An antibody that binds this site on acyl-CoA thioester hydrolase from Bacillota faces a mixed chemical problem. The surface is made of helices and loops where charged side chains lie beside small nonpolar patches. Covering the patches displaces water favorably, but covering a charge costs energy unless a suitable partner replaces that water.

Target sequence: MNKIAPYERKVFYYETDKMSIMHHSNYIRIFEETRVHFLAQAGMPFEDIEARGILMPVLSVECSYKRPLTFDEPFAVYPEITGFNGTTLKLSYKIYSRKTGELCVEGSSSHCFTDNDLKPLRTKHNYPDIYALFKEYLGIKTGPET

Starting antibody Fv: VH: EVQLQESGPSLVKPSQTLSLTCSVTGDSNSFILWSWIRKFPGNKLEYMGYISTSGDTDYHPSLKSRISITRDTSKNQHYLQLSSVTTEDTATYYCANTQRGYWGEGTLVTVSA VL: DIVLTQSPATLSVTPGDSVSLSCRASQSINKVLHWYQQKSHESPRLLIKYANQSLSGIPSRFSGSGSGTDFTLSINSVETEDFGMYFCQQSKNFPYTFGGGTKLEIK

Structure prediction before any mutation:
Amino acid sequence: MNKIAPYERKVFYYETDKMSIMHHSNYIRIFEETRVHFLAQAGMPFEDIEARGILMPVLSVECSYKRPLTFDEPFAVYPEITGFNGTTLKLSYKIYSRKTGELCVEGSSSHCFTDNDLKPLRTKHNYPDIYALFKEYLGIKTGPET
Amino acid sequence: EVQLQESGPSLVKPSQTLSLTCSVTGDSNSFILWSWIRKFPGNKLEYMGYISTSGDTDYHPSLKSRISITRDTSKNQHYLQLSSVTTEDTATYYCANTQRGYWGEGTLVTVSA
Amino acid sequence: DIVLTQSPATLSVTPGDSVSLSCRASQSINKVLHWYQQKSHESPRLLIKYANQSLSGIPSRFSGSGSGTDFTLSINSVETEDFGMYFCQQSKNFPYTFGGGTKLEIK
Repeated sequence: MNKIAPYERKVFYYETDKMSIMHHSNYIRIFEETRVHFLAQAGMPFEDIEARGILMPVLSVECSYKRPLTFDEPFAVYPEITGFNGTTLKLSYKIYSRKTGELCVEGSSSHCFTDNDLKPLRTKHNYPDIYALFKEYLGIKTGPET
Repeated sequence: EVQLQESGPSLVKPSQTLSLTCSVTGDSNSFILWSWIRKFPGNKLEYMGYISTSGDTDYHPSLKSRISITRDTSKNQHYLQLSSVTTEDTATYYCANTQRGYWGEGTLVTVSA
Repeated sequence: DIVLTQSPATLSVTPGDSVSLSCRASQSINKVLHWYQQKSHESPRLLIKYANQSLSGIPSRFSGSGSGTDFTLSINSVETEDFGMYFCQQSKNFPYTFGGGTKLEIK
């Protein structure tokens, strides 16, 4: 099982408002970047999942904003698989500033697995590799609080 | 580099159990399904089954009554056991991770009295 | 079980020819079809995954296409090292299955 490194980058200029503070809506996009990065590291890139005719629609997203990130500020996102039952997937995200070491954002998302017609899929029988991957990572912490 | 290597007997008598070991060296942390495939005389390939990293198995329907695939994660090995063999089980046996395209060299097993 | 039918069974060519190998599935497998090369006394070598994705280290003369039930492996300007067996394999539904193969041989 591959070790998952946190997703790291800096705040881009276009992501900030007039005060050079990251606009709250961009954290949702950063969660997606983190999921893509997670899957690539886990050995199942998102493009391979899509080639199989499998979609992972977002069912819900939550964010709690504790401290702002500013332009060019380095940050790290620590994901965790917090729920998986073969049909739905839940993640949590913690975003830390690499400049200050402080927790800036907490979030979560939920997803399901569907075919291209958005019909629900059960992964255990027909997608045993997807099933085994998320089952193995369930509850595995990647963040500094662990 | 990841390398897979089959080991076990090359000759098995009918009604006995065929037992093979796959030893994996190198970085196999991205492997999720650990599988056995066999190639019959005449170039027909059959996916026999797998064991997942979570311990779940699935087997070809024609083999379900007599196949077992198990794994020892501490040795980075997985095992094939096929009971009650007949001459129709004569084949070259491969261990593989087909998702990543890693195959062992294969081992010919002949079932003969 | 999903049956994969490969054609032709044998393809005799001269080095430098361009060829196409066919694989047809008995039901839709989307793009979940993979192509292998197997030379005598060697293990299978994965050439193309998910119908059209080349693996690292595979010569660019190999390409794949198709979706659904009809798939093609193309070899542009066959080289002498390309002769051998070619198999398609599906991993959409268990049991995973292989085609019967196409033998690519020198004319």

All structures and binding outcomes here come from a prediction model, not from experiment. Residues are numbered sequentially along each chain, with no antibody numbering scheme. Antibody residues are marked heavy-chain or light-chain, and the others belong to the target.

At the start, the heavy chain lies against the target's amino terminus and the helical stretch from Pro128 to Glu136, while the light chain meets Asp48, Ala51 and Arg52. Each mutant is compared with the baseline, the best design so far.

## Light-chain Y50I

Light-chain Tyr50, in CDR-L2, rests against Asp48, Ala51 and Arg52. Replacing it with isoleucine leaves predicted binding about the same. The smaller side chain keeps Ala51 and Arg52 but loses Asp48, and heavy-chain Ser54 slips off Ala132. An aromatic ring seems dispensable here. The starting design remains the baseline.

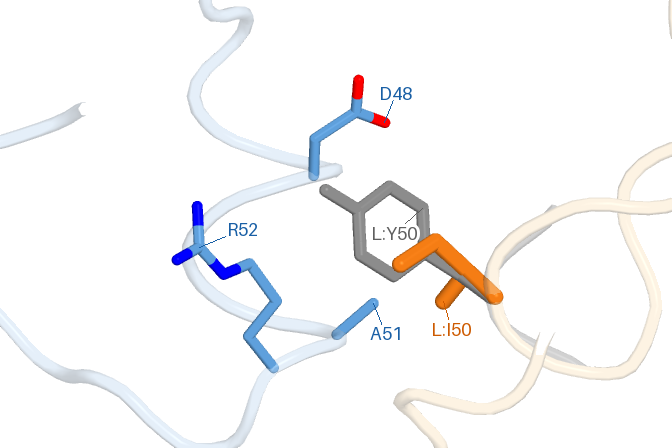
Light-chain Y50I beside Asp48, Ala51 and Arg52, with the old side chain gray, the new one orange and target residues blue. Here and below, any dashes link polar atoms that lie close in one sampled model; a bond that most other predictions lack is treated as absent in the text.

## Heavy-chain S52D

Heavy-chain Ser52, in CDR-H2, only grazes Ala132. Aspartate here is predicted to weaken binding. It packs against Ala132 and forms a salt bridge with Lys135, while heavy-chain Ile32 gains contact with Ala132 and Ser54 loses it. The salt bridge may not repay the cost of stripping water from a carboxylate beside a nonpolar residue.

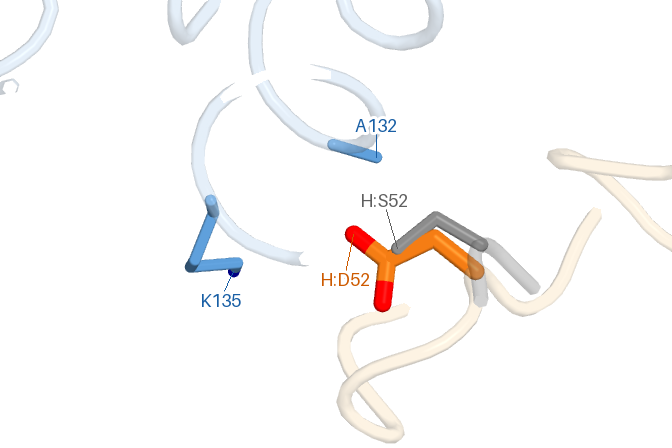
Heavy-chain S52D with target Ala132 and Lys135.

## Light-chain K31M

Light-chain Lys31, in CDR-L1, brushes Ala51, and methionine offers similar length without the charge. By the model, the mutant is about as likely to bind as the baseline. Methionine makes the same marginal contact, suggesting that the charge contributes little.

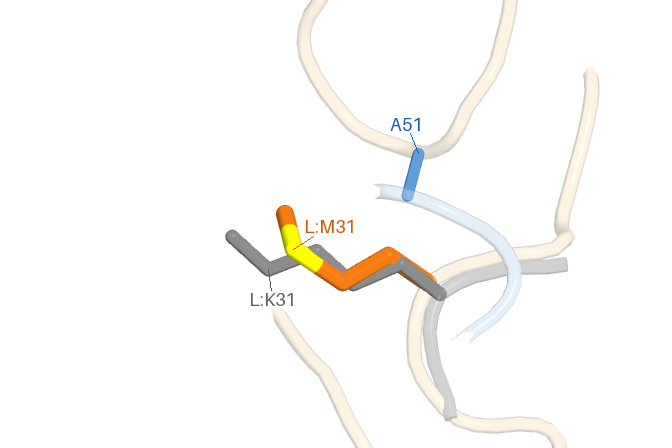
Light-chain K31M with target Ala51.

## Heavy-chain D56K

This mutation reverses the charge of heavy-chain Asp56, a CDR-H2 residue in faint contact with Lys124 and Tyr131. It is predicted to weaken binding greatly, and the model cannot place the antibody reliably. With Lys124 and Lys135 nearby, a plausible cause is that attraction has become repulsion. A residue can matter electrostatically while making little direct contact.

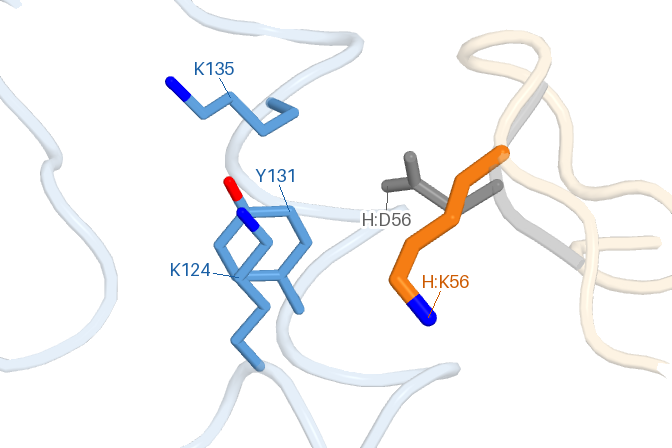
Heavy-chain D56K with target Lys124, Tyr131 and Lys135.

## Light-chain Y50F

Phenylalanine removes only the hydroxyl from light-chain Tyr50, which lies on Asp48, Ala51 and Arg52. Predicted binding is essentially unchanged. The ring keeps these partners, although heavy-chain Thr53 loses Glu136. Together with the isoleucine mutant, this suggests that nonpolar bulk is enough here.

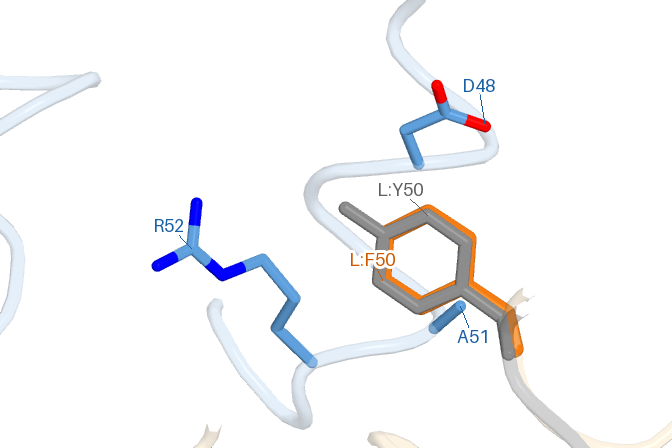
Light-chain Y50F with target Asp48, Ala51 and Arg52.

## Light-chain K31R

Arginine preserves the charge of light-chain Lys31, at the edge of Ala51. The model finds binding about equally likely. Arginine sits more fully against Ala51, but the position appears largely indifferent among the long side chains tried.

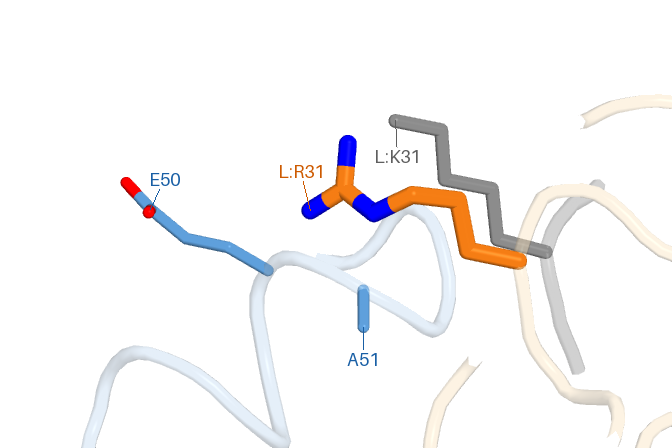
Light-chain K31R with target Glu50 and Ala51.

## Heavy-chain L33V

Heavy-chain Leu33, in CDR-H1, packs against Pro128 and Asp129. With the shorter valine, the antibody is less likely to bind, by the model. Those contacts survive, but others disappear: heavy-chain Asn29 no longer packs against Asn2, light-chain Asn30 loses its hydrogen bond to the Arg52 backbone, and light-chain Lys49 loses its salt bridge with Asp48. Leucine's reach may help set how both chains sit on the target.

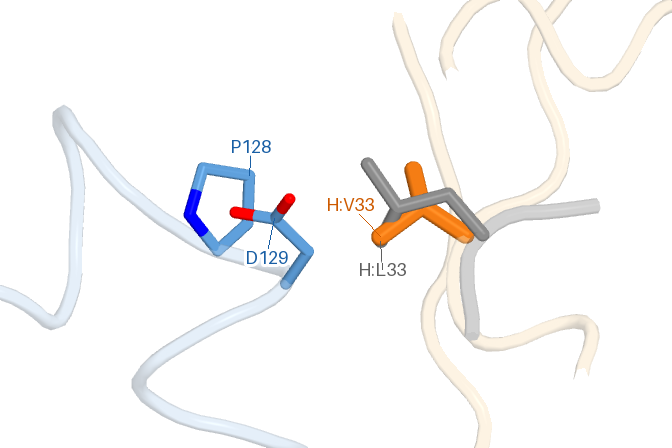
Heavy-chain L33V with target Pro128 and Asp129.

## Heavy-chain N29W/D56Q/R100W and light-chain K92M

Heavy-chain Asn29 hydrogen-bonds with the backbone of Met1 and Asn2, Asp56 skims Lys124 and Tyr131, and Arg100 hydrogen-bonds to the Gly43 backbone. Light-chain Lys92 lightly meets Arg52, Asn126 and Tyr127. Changing all four is predicted to weaken binding severely, and no dependable complex emerges. Loss of the heavy-chain Asp56 charge is one candidate cause and crowding by the tryptophans another, but the effects cannot be separated.

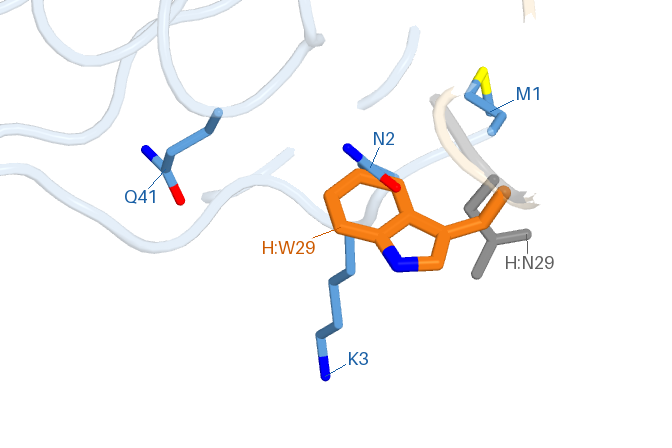
Heavy-chain N29W, laid onto the baseline's pose, with target Met1, Asn2, Lys3 and Gln41.

## Light-chain N30D

Light-chain Asn30, in CDR-L1, hydrogen-bonds to the Arg52 backbone. Aspartate makes no appreciable difference to predicted binding. It gives up that bond and only skirts Ala51, Arg52 and Gly53, forming no salt bridge. Light-chain Lys92 now bonds to the Arg52 backbone, which may compensate.

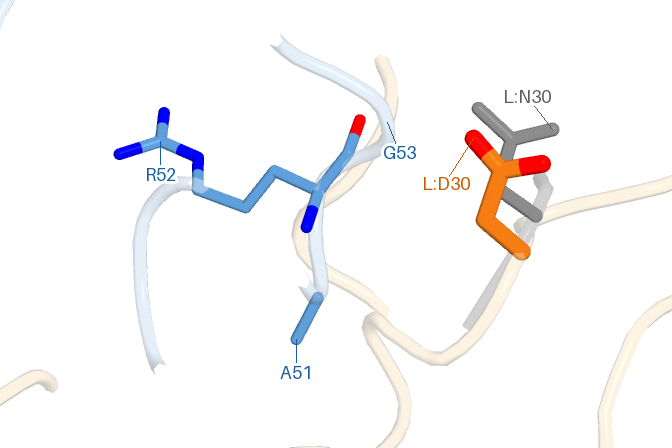
Light-chain N30D with target Ala51, Arg52 and Gly53.

## Heavy-chain S52T/D56S/R100A and light-chain V32I

In the baseline, heavy-chain Ser52 grazes Ala132, Asp56 brushes Lys124 and Tyr131, and Arg100 bonds to the Gly43 backbone, while light-chain Val32 packs against Arg52. The combined mutant is far less likely to bind, by the model, which settles on no trustworthy arrangement. No single mutation can be blamed, though the heavy-chain Asp56 carboxylate is again missing.

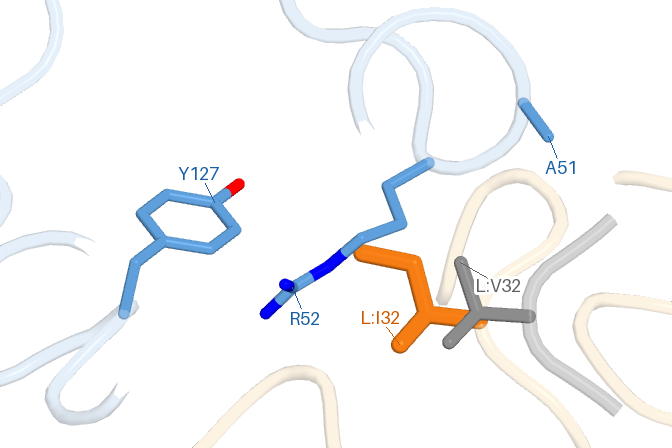
Light-chain V32I with target Ala51, Arg52 and Tyr127.

## Heavy-chain T53I

Heavy-chain Thr53, in CDR-H2, rests on Glu136. Isoleucine, similarly branched but larger and nonpolar, is predicted to strengthen binding. It reaches Ala132 as well as Glu136, and heavy-chain Ser54 also gains contact with Glu136. The extra hydrocarbon probably covers the alanine methyl group and the glutamate's nonpolar stem more effectively. This mutant becomes the baseline.

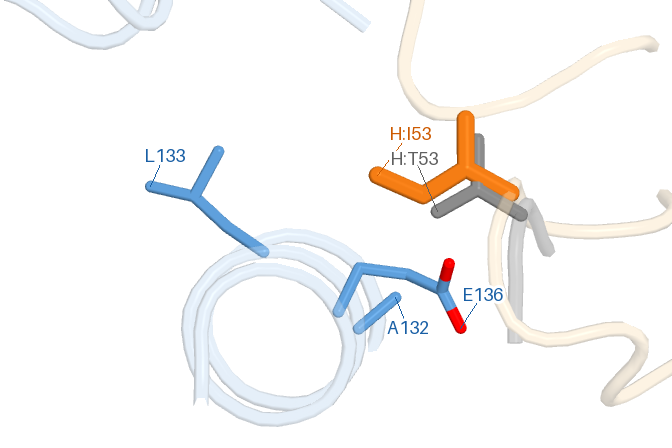
Heavy-chain T53I with target Ala132, Leu133 and Glu136.

## Light-chain V32A

Light-chain Val32, in CDR-L1, lies against Arg52. Trimming it to alanine makes the antibody more likely to bind, by the model. Alanine still touches Arg52, while light-chain Asn30 gains packing with Arg52 and Gly53, and heavy-chain Leu33 with Pro128. Less bulk may let the loop settle closer to the target. The baseline now carries heavy-chain T53I and light-chain V32A.

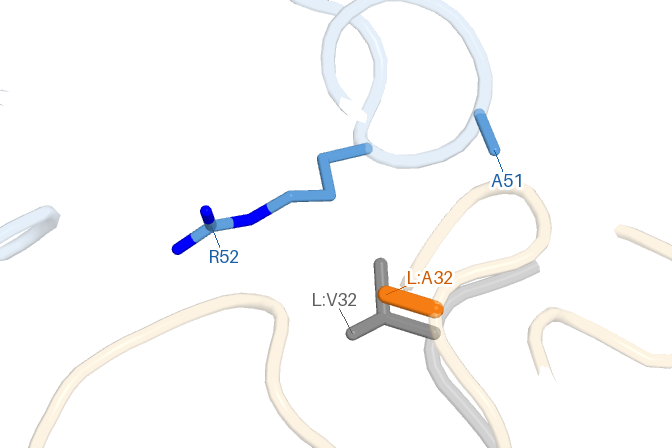
Light-chain V32A with target Ala51 and Arg52.

## Heavy-chain N29H

Heavy-chain Asn29, in CDR-H1, packs against Met1 and Asn2, pairs with their backbone, and makes a further hydrogen bond to the Met1 backbone. With histidine, predicted binding holds roughly steady. The backbone pairing and Met1 packing persist while the other contacts go, so the main chain probably does most of the work. Asparagine stays.

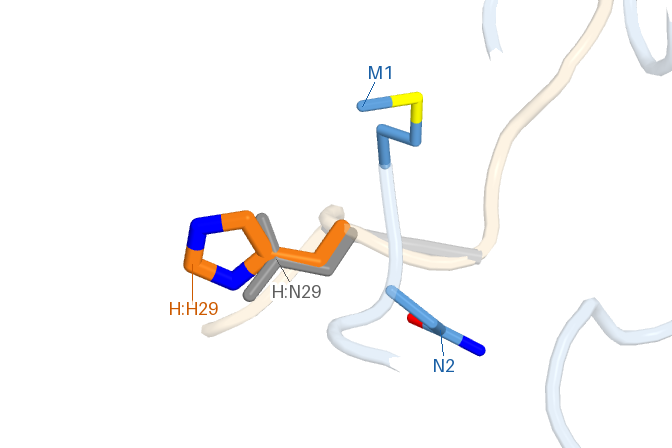
Heavy-chain N29H with target Met1 and Asn2.

## Heavy-chain D58Q

Heavy-chain Asp58, in CDR-H2, makes only glancing contact with His125. The longer, neutral glutamine is predicted to weaken binding. It hydrogen-bonds to the His125 backbone, and light-chain Lys49 regains its salt bridge with Asp48. However, Lys135 loses both its packing with heavy-chain Ser54 and the salt bridge it makes with heavy-chain Asp56 in the current baseline. Light-chain Ser91 also loses a backbone hydrogen bond with Arg52. The new bond may pull the antibody away from more useful contacts, or the missing negative charge may matter.

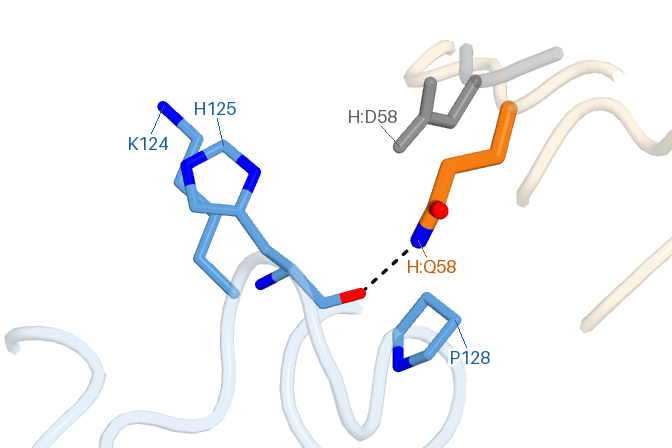
Heavy-chain D58Q with target Lys124, His125 and Pro128.

## Light-chain K49W

Light-chain Lys49, a framework residue, now only just reaches Asp48. The model rates the tryptophan mutant less likely to bind. The indole packs against Asp48 and Arg52, light-chain Tyr50 hydrogen-bonds to Arg52, light-chain Gln53 meets Ala51, and heavy-chain Gln99 meets Asp129. Yet light-chain Asn30 leaves Arg52 and Gly53, and light-chain Lys31 loses its backbone pairing with Ala51. The large ring may be levering CDR-L1 off the target.

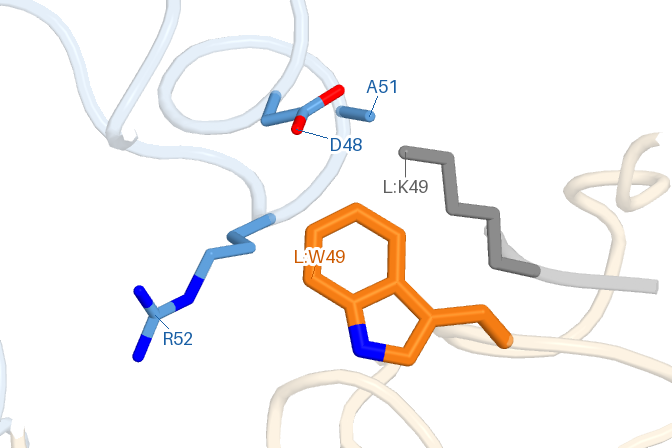
Light-chain K49W with target Asp48, Ala51 and Arg52.

## Heavy-chain I32K

Heavy-chain Ile32, in CDR-H1, covers Asp129 and Leu133. Lysine in its place is predicted to weaken binding sharply. It keeps those contacts and adds a salt bridge with Glu136, but heavy-chain Asn29 loses its backbone bond with Asn2, and heavy-chain Asp56 its salt bridge with Lys135. A flexible, charged side chain is probably a poor substitute for compact hydrocarbon against Leu133.

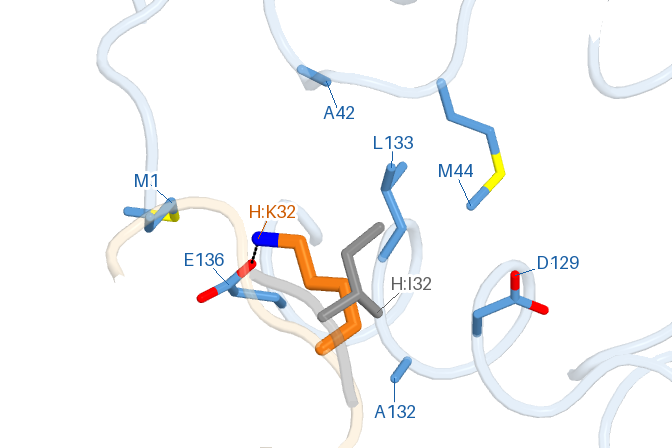
Heavy-chain I32K with target Met1, Ala42, Met44, Asp129, Ala132, Leu133 and Glu136.

## Heavy-chain S54N/R100F and light-chain N30H/F94W

Heavy-chain Ser54 touches Lys135, while Arg100, in CDR-H3, no longer has a consistent partner. Light-chain Asn30 packs against Arg52 and Gly53, and Phe94, in CDR-L3, rests on Pro128 and pairs backbones with Asn126. Together, the four mutations are predicted to strengthen binding.

Heavy-chain Asn54 hydrogen-bonds to the Ala132 backbone and packs against Ala132 and Lys135, whereas Phe100 only brushes Gly43. Light-chain His30 keeps its predecessor's contacts, and Trp94 retains the backbone pairing while packing against Asn126 instead of Pro128. Elsewhere, heavy-chain Ile32 gains Ala132 and Asn29 loses its packing on Met1. Light-chain Asn93 gains Asn126, and Lys92 trades its hydrogen bond to the Arg52 backbone for one to Tyr127. A closer fit around Ala132 and Asn126 may explain the gain, but no mutation can be credited alone. All four are kept.

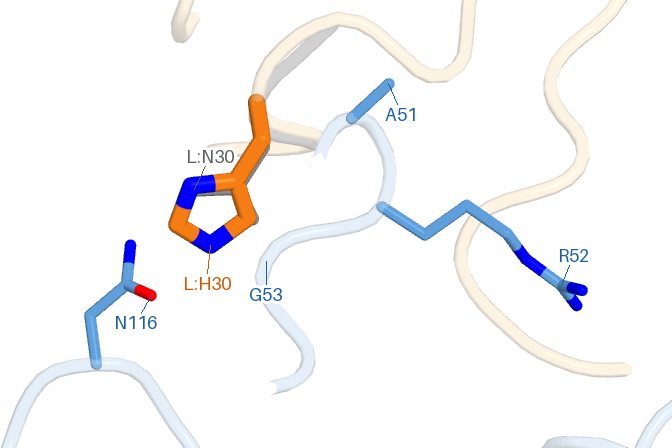
Light-chain N30H with target Ala51, Arg52, Gly53 and Asn116.

## The resulting antibody

The best design carries heavy-chain T53I/S54N/R100F and light-chain N30H/V32A/F94W. By the model, it is far more likely to bind than the starting antibody, and its interface is predicted with confidence.

Final antibody Fv: VH: EVQLQESGPSLVKPSQTLSLTCSVTGDSNSFILWSWIRKFPGNKLEYMGYISINGDTDYHPSLKSRISITRDTSKNQHYLQLSSVTTEDTATYYCANTQFGYWGEGTLVTVSA VL: DIVLTQSPATLSVTPGDSVSLSCRASQSIHKALHWYQQKSHESPRLLIKYANQSLSGIPSRFSGSGSGTDFTLSINSVETEDFGMYFCQQSKNWPYTFGGGTKLEIK

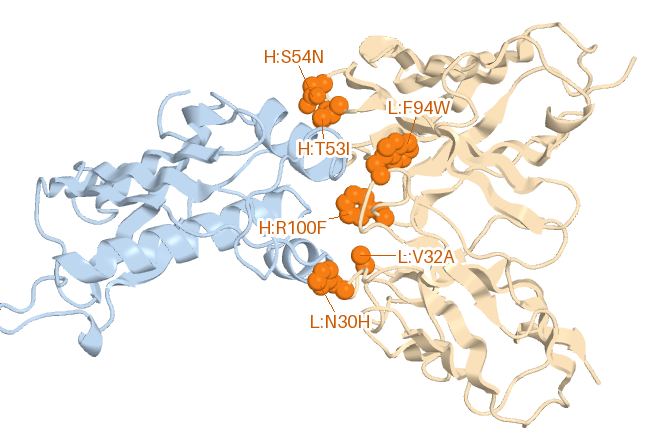
The final complex, with the target pale blue, the antibody pale orange and side chains that differ from the start as orange spheres.

## What the target asks of a binder

On the helix from Pro128 to Glu136, the predictions favor nonpolar side chains of sufficient reach: heavy-chain Ile32, Leu33 and Ile53. Beside them, they favor acidic residues at heavy-chain positions 56, which pairs with Lys135, and 58. Heavy-chain Asn54 and light-chain Trp94 fit Ala132 and Asn126 respectively, though they are supported only as part of a group.

Around Ala51 and Arg52, the predictions favor a small residue at light-chain position 32, with CDR-L1 lying close to the target. Light-chain position 50 accepts aromatic or aliphatic bulk, and positions 30 and 31 tolerate some variety. Backbone hydrogen bonds secure the interface at heavy-chain position 29 and light-chain positions 31 and 94.

The changes to avoid are lysine at heavy-chain position 32 or 56, aspartate at 52, glutamine at 58, a shortened side chain at 33, and tryptophan at light-chain position 49. On this surface, a new salt bridge or hydrogen bond can accompany weaker predicted binding, so each must be weighed against the contacts it displaces.